User: The target is a phage gp6-like head-tail connector protein from Eubacteriales: MDKESIIENLIIYLGESDKRIISLLVDLACQNVVNRRYPFGYAEEQEQAAIAQYSNVVFRAVVYAYNMQGAEGQSSHSENGVSRSYIEEDKLYTEIVPVCKVL
The starting binder is a nanobody: DVQLVESGGGLVQPGGSLRLSCAASGDISPDSALGWYRQAPGKQRELVATINFNGRTNYADSVKGRFTISRDNAKNTVYLQMNSLRPEDTAVYYCNAIDLDFDGDLLRYWGQGTLVTVSS

Computed backbone of the complex, before any changes:
């Protein structure tokens, strides 16, 4: 699935009327996916392939980040909550198998 | 397995009203987003309205103010109240559900469609 399709489905699924919010979260999640897939660099075709291969990770990461933005608006959020959010977000990407550099 | 069954289509005069219903059966998640798409002959399928679990709605500009989407979570049913109907609203209307499984895979379901004809 390409990035534009991911954005369209997430707008519907999350019910968010501001496309810019979803686009930003998708861009960040896609960047994380691609960087973990290709730690030694990549071309545009490889970027698109990684996003398509790990669309499920992008969906989970955006839903997580979107829901955490709501939680961050609550007065009970703390510095420990921020640290815990980072650790939990990093776990979303552990299934990505990095491509080794070809010698 | 999930099935979506539309009903309420028919022939109506311009300015009239119809109410479409879509019953979802099977193992549909309560967190799914439900919606309506339409396809006129020779045109691409287009979004009409959506409603998510939290009751947040989106409408196509062409139907905003005339159509109202609602859902009954207890019955797993989504409704489309269509008022002030115009000839350009003539189409097959498809119910749609979008969900994510635990792995984050997108699950999309379509109904068979119900025909709405707006004509004199």
């Amino acid at each position: 699935m390409d990035k534009e399709s991911i954005i369209e489905n997430l707008i519907i699924y999350l019910g968010e009327s501001d496309k810019r919010i979803i686009s930003l979260l998708v861009d960040l999640a896609c960047q994380n996916v691609v960087n973990r897939r290709y730690p030694f660099g990549y071309a545009e075709e490889q970027e698109q392939a990684a996003i398509a291969q790990y669309s499920n990770v992008v969906f989970r990461a955006v839903v997580y980040a979107y829901n955490m933005q709501g939680a961050e608006g609550q007065s009970s959020h703390s510095e420990n909550g921020v640290s815990r959010s980072y650790i939990e977000e990093d776990k979303l990407y552990t299934e990505i198998v990095p491509v080794c550099k070809v010698l | 397995d999930v099935q979506l069954v539309e009903s309420g289509g028919g022939l109506v005069q311009p300015g009239g009203s119809l109410r479409l219903s879509c019953a979802a059966s099977g193992d549909i998640s309560p967190d799914s987003a439900l919606g309506w798409y339409r396809q006129a002959p020779g045109k691409q399928r287009e979004l009409v309205a959506t409603i998510n679990f939290n009751g947040r709605t989106n409408y196509a500009d062409s139907v905003k103010g005339r159509f109202t989407i609602s859902r009954d979570n207890a019955k797993n049913t989504v409704y489309l109240q269509m008022n002030s109907l115009r000839p350009e609203d003539t189409a097959v209307y498809y119910c749609n559900a979008i969900d994510l499984d635990f792995d984050g895979d997108l699950l999309r379901y379509w109904g068979q469609g119900t025909l709405v004809t707006v004509s004199s």
How does it sit?

Reply: All structures and outcomes here are computed, with no affinity measured. Numbering runs sequentially along each chain, without an antibody scheme. The binder's A33, T50 and I98 gather around the target's helical I12 and Y13. CDR2 meets target residues L14 to E16 and Y66, while CDR3 reaches target M1, N9, N56, F59 and R60.

User: Is the binder's I98->L substitution in CDR3 predicted to strengthen or weaken binding?

Reply: Predicted to strengthen it. Isoleucine packs against target I12 and Y13, leucine against N9 and I12. Branching farther from the backbone may suit this helix surface better. This becomes the parent sequence.

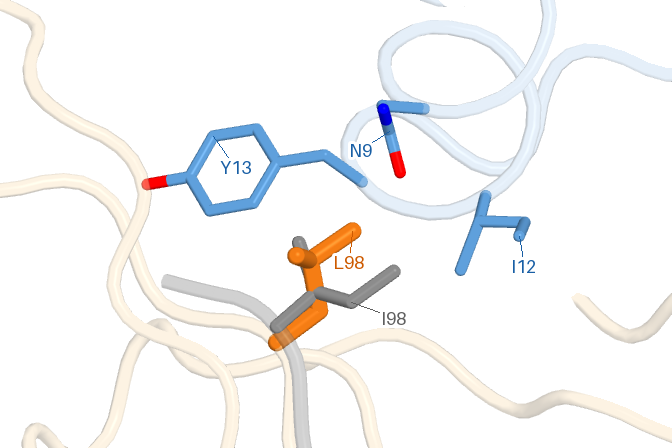
I98->L beside target N9, I12 and Y13, with the old side chain gray, the new orange and the target blue. Here and below, any dashes link polar atoms that lie close in one sampled model; a bond that most other predictions lack is treated as absent in the text.

User: Would you expect S29->T in CDR1 to loosen the binder's hold?

Reply: No, the predicted hold is about unchanged. Neither residue keeps steady contact with the target, so the parent stays.

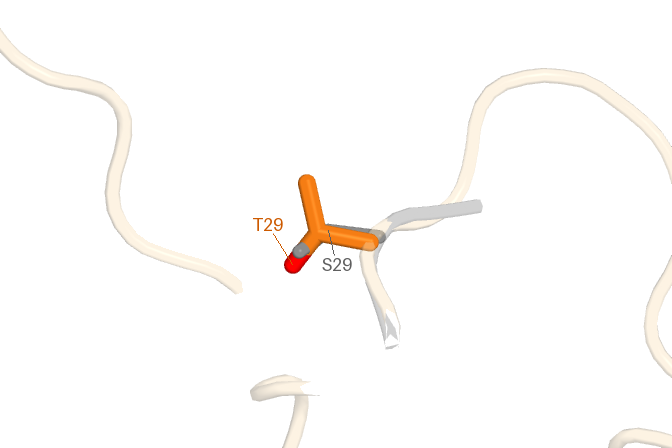
S29->T, with no target residue near enough to draw.

User: Do N52->D in CDR2 plus L106->R and R108->H in CDR3 give better predicted affinity than the parent has?

Reply: No, far poorer, with no reliable pose. In the parent, binder N52 hydrogen-bonds to the target's L14 backbone, L106 lies against target M1, N9 and F59, and R108 hydrogen-bonds to target N9. This step cannot apportion the blame.

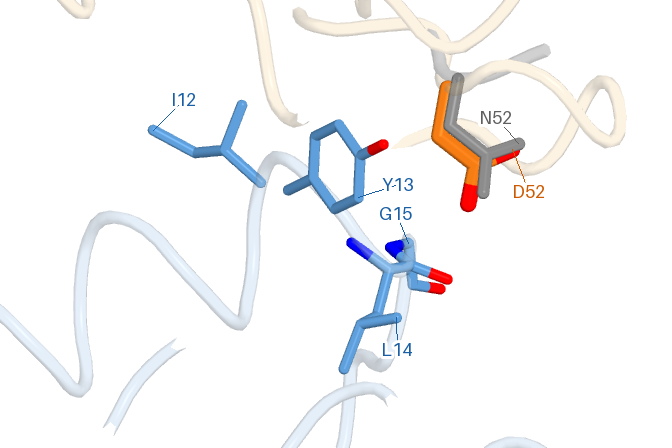
N52->D, laid onto the parent's pose, near target I12 to G15.

User: Should the CDR3 combination L100->F, F102->M and L106->K be avoided?

Reply: Yes, predicted binding drops sharply and placement becomes uncertain. Binder L100 and L106 both lean on target F59, while F102 only grazes target R60. Added bulk or charge may disturb that hydrophobic patch, but neither is isolated.

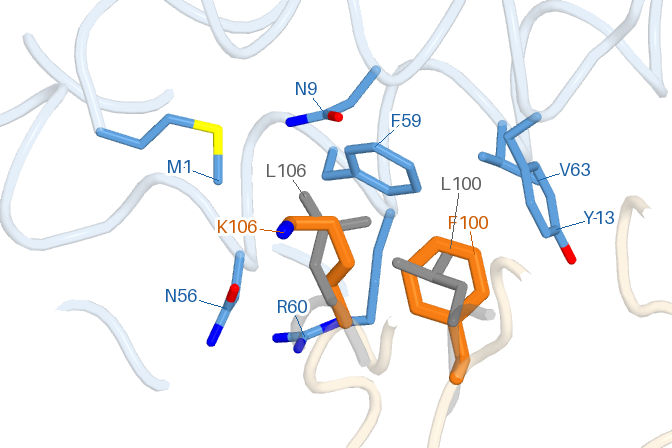
L100->F and L106->K around target N9, Y13 and F59.

User: Is complex formation favoured or disfavoured by N52->D alone?

Reply: Strongly disfavoured in the prediction, which finds no dependable pose. Asparagine can donate a hydrogen bond to the target's L14 backbone. Aspartate cannot, and probably puts negative charge beside carbonyl oxygens. This substitution could by itself account for the earlier triple's loss.

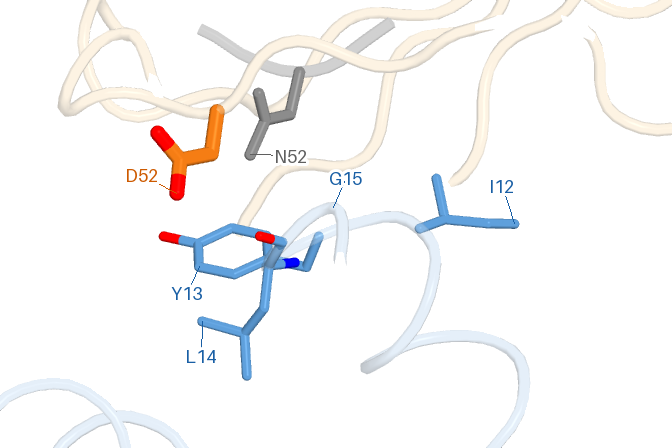
N52->D beside target I12, Y13, L14 and G15.

User: Are T50->R and N58->G in CDR2, together with L106->Y, predicted to strengthen or weaken binding?

Reply: Predicted to weaken it greatly, leaving the arrangement unresolved. Binder T50 rests on target I12, N58 skims target I11 and G15 to S17, and L106 meets target F59. Arginine or tyrosine might crowd the interface, though the cause remains open.

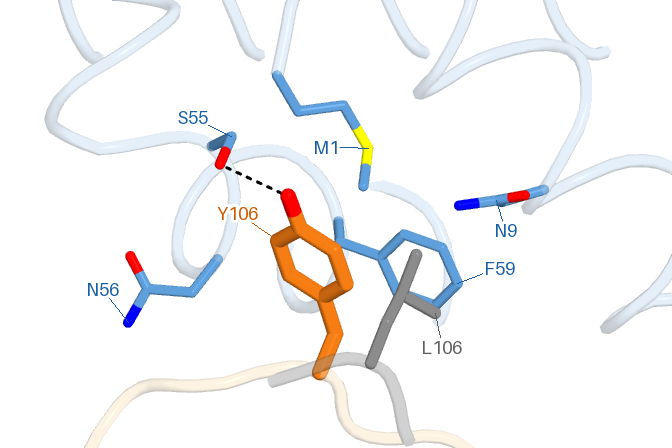
L106->Y near target M1, N9 and F59.

User: Would you expect L98->F to loosen the hold?

Reply: Yes, the predicted hold loosens greatly, and no trustworthy pose emerges. The leucine nestles against target N9 and I12, where a rigid ring may not fit.

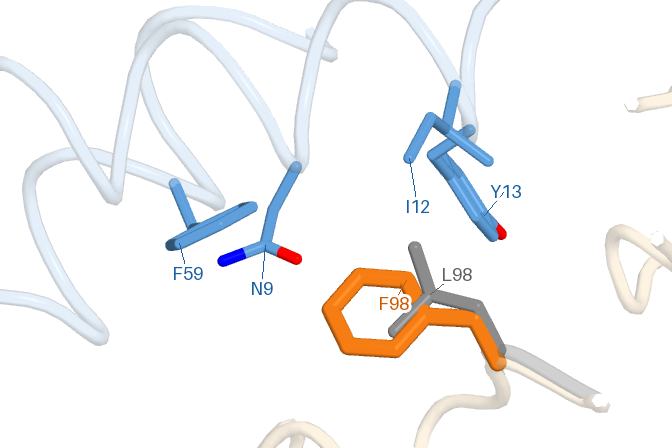
L98->F, laid onto the parent's pose, near target N9, I12 and Y13.

User: Does L98->Y give better predicted affinity than the parent has?

Reply: No, far poorer, again without a settled pose. Both aromatics fare badly in place of the leucine on target N9 and I12, which suggests shape matters more than the hydroxyl.

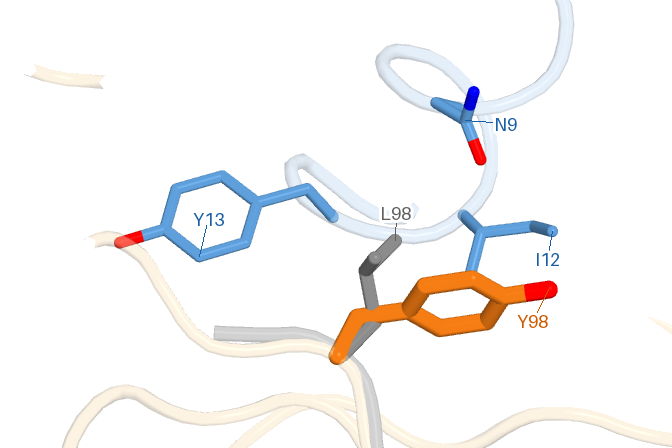
L98->Y, laid onto the parent's pose, beside target N9, I12 and Y13.

User: Should D103->S in CDR3 be avoided?

Reply: Not necessarily; it is predicted to be neutral. Both residues hydrogen-bond to target N56 and R60 through the binder's backbone, so the carboxylate seems dispensable. The parent keeps D103.

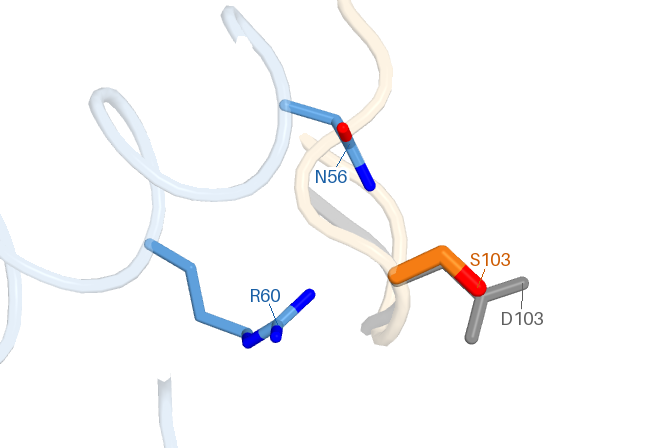
D103->S with target N56 and R60.

User: Is complex formation favoured or disfavoured by L100->A?

Reply: Neither; predicted formation is essentially unaffected. Alanine still touches target Y13 and F59, so leucine's extra reach apparently adds little. L100 stays.

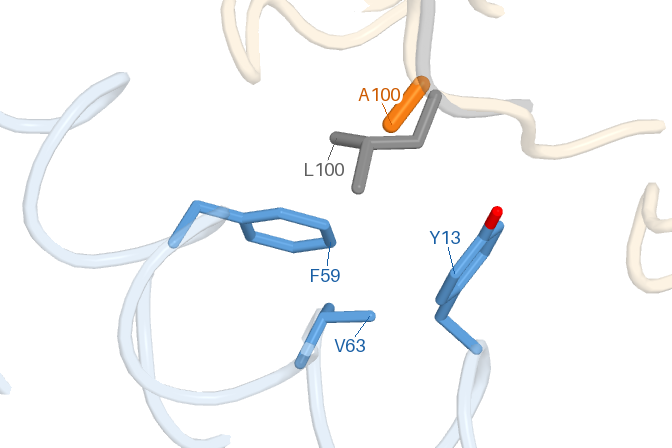
L100->A near target Y13, F59 and V63.

User: Is L106->I predicted to strengthen or weaken binding?

Reply: Neither; predicted binding stays about the same. Isoleucine keeps target N9 and F59 but loses M1, while binder L98 picks up target Y13. Either aliphatic shape seems to serve, and the parent stands.

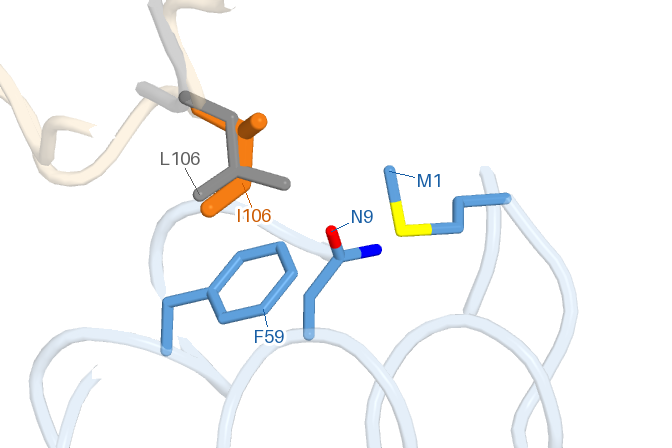
L106->I with target M1, N9 and F59.

User: Would you expect L100->I, D103->W and R108->L together to loosen the hold?

Reply: Yes, it is predicted to loosen greatly, with no credible placement. Leucine cannot reproduce R108's hydrogen bond to target N9, tryptophan might disturb the backbone bonds to target N56 and R60, and isoleucine reshapes the surface facing target Y13 and F59. Any could contribute.

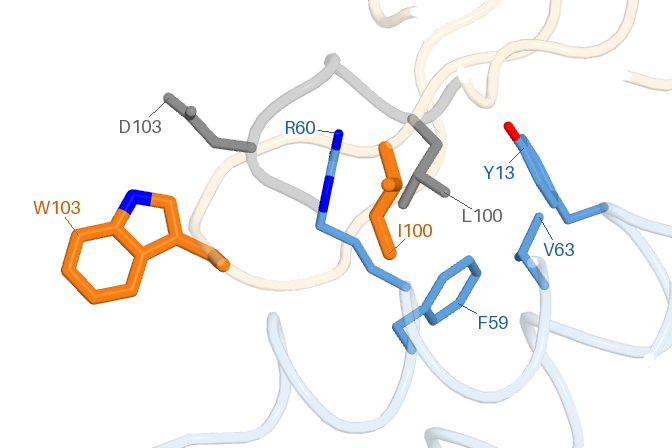
L100->I and D103->W near target Y13, F59 and R60.

User: Does D105->N in CDR3 give better predicted affinity than the parent has?

Reply: Yes, better. Both residues merely brush target N56, so contacts don't explain the gain, though removing a negative charge may help. N105 joins L98 in the parent sequence.

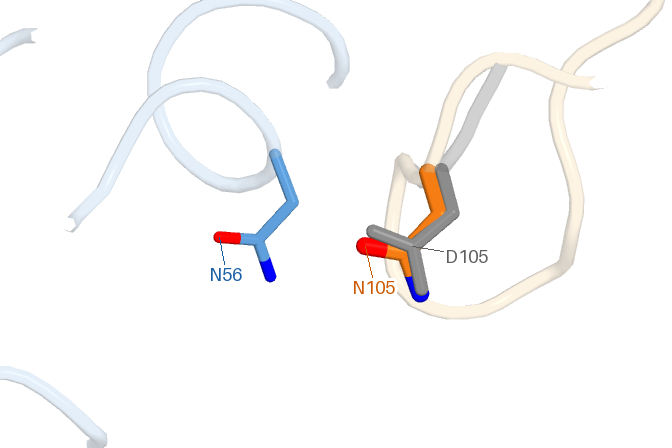
D105->N beside target N56.

User: Should the binder's R56->K in CDR2 be avoided?

Reply: Not necessarily; the prediction is neutral. Lysine still lies against target G15 but lacks arginine's hydrogen bond to its backbone, so that bond appears to matter little. Arginine remains.

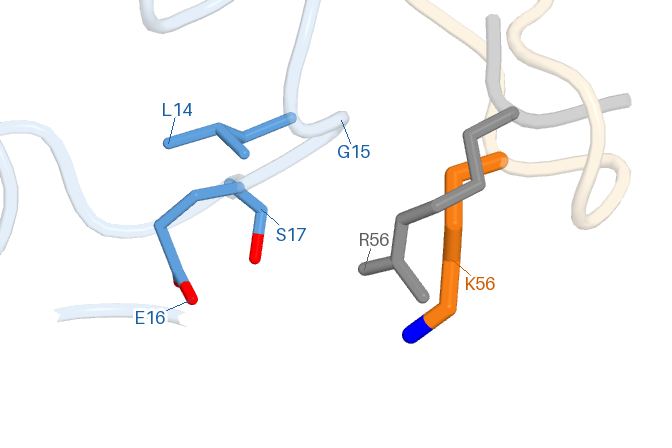
R56->K near target L14 to S17.

User: Is complex formation favoured or disfavoured by N58->F?

Reply: Neither, as modelled. Asparagine only skims target I11 and G15, and phenylalanine finds no lasting contact, so little seems lost or gained. The parent is unchanged.

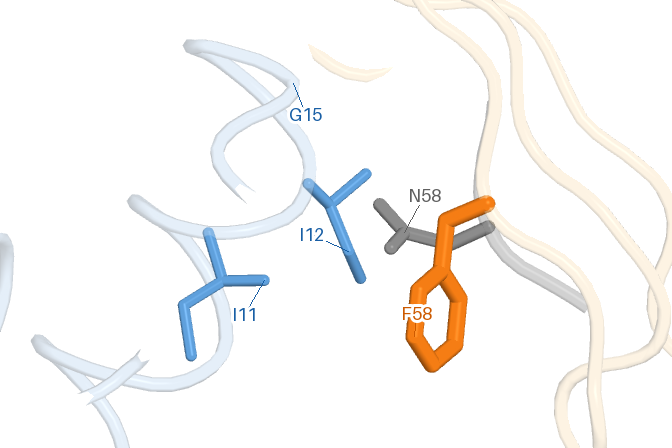
N58->F near target I11, I12 and G15.

User: Are S32->A in CDR1, N52->S and N58->Q together predicted to strengthen or weaken binding?

Reply: Predicted to strengthen it. Binder Q58 hydrogen-bonds to the target's I11 backbone, plausibly thanks to its extra length. S52 gives up the bond to target L14 and lightly touches I12 to G15, while A32 newly grazes target Y13. No substitution earns the credit alone, and all three enter the parent sequence. Since serine is tolerated here, aspartate's trouble at 52 was probably its charge more than the lost bond.

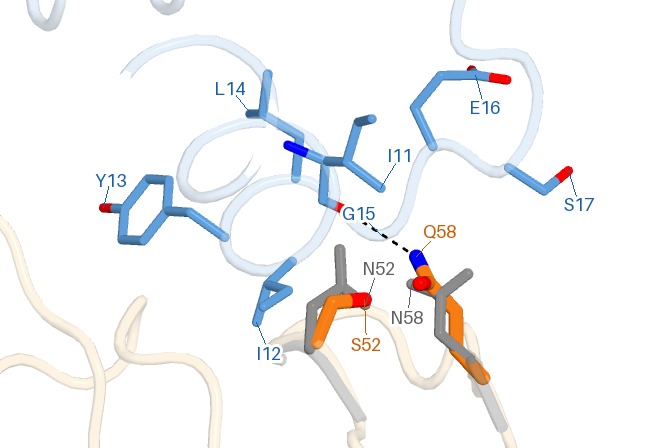
N58->Q and N52->S along target I11 to S17.

User: Would you expect L106->F to loosen the hold?

Reply: Yes, the predicted hold loosens greatly. The ring keeps target N9 and F59 and adds L10 and Y13, but binder D103 loses its backbone bond to target R60. The extra bulk may shift CDR3, costing more than the added packing returns.

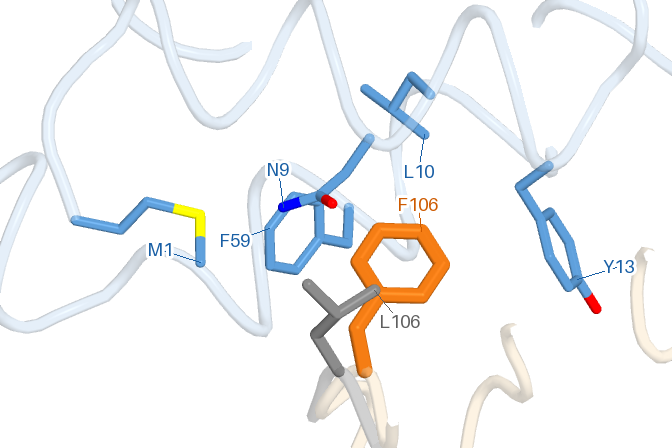
L106->F among target N9, L10, Y13 and F59.

User: Does L98->Y give better predicted affinity on this updated parent?

Reply: No, far poorer. Tyrosine keeps target I12 and Y13 but loses N9. Binder L100 gains target V63, while binder A33 loses target I12, suggesting that the ring displaces neighbouring packing.

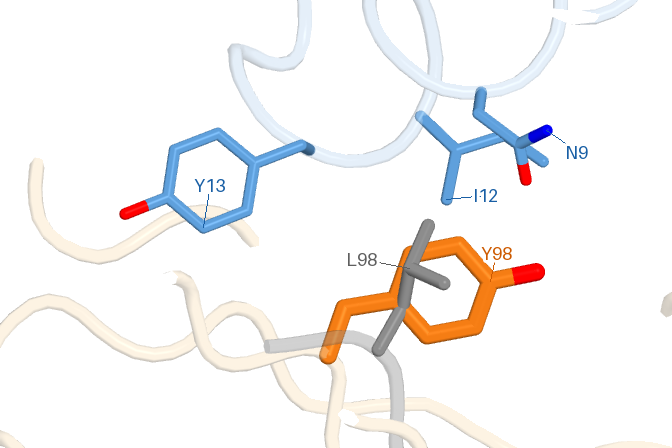
L98->Y with target N9, I12 and Y13.

User: Which design comes out best, and what does this target want?

Reply: The best carries S32->A, N52->S, N58->Q, I98->L and D105->N: DVQLVESGGGLVQPGGSLRLSCAASGDISPDAALGWYRQAPGKQRELVATISFNGRTQYADSVKGRFTISRDNAKNTVYLQMNSLRPEDTAVYYCNALDLDFDGNLLRYWGQGTLVTVSS
Its predicted binding is far better than the start's, with moderate confidence in the interface.

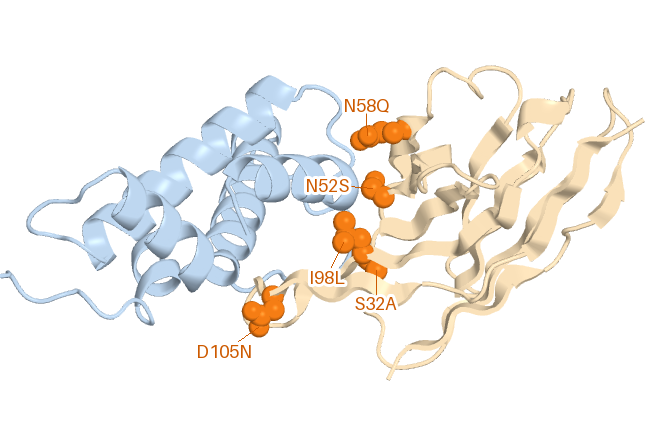
The final complex, target pale blue and binder pale orange, with side chains that differ from the start as orange spheres.

The predictions favour compact, nonaromatic packing on target N9, I12, Y13 and F59. On the binder, that means leucine at 98, leucine or isoleucine at 106, and leucine or alanine at 100, alongside A33 and T50, neither of which is varied alone.

Hydrogen bonds surround this core: binder Q58 to the target's I11 backbone, binder R56 to target Y66, binder R108 to target N9, and the backbone of binder 103 to target N56 and R60. Lysine serves at binder 56 and serine at 103. The predictions also prefer asparagine to aspartate at 105, and A32, S52 and Q58 as a set.

They argue against aspartate at binder 52, aromatic rings at 98 and phenylalanine at 106. Positive charge or tyrosine at 106 is suspect, but appears only in combinations.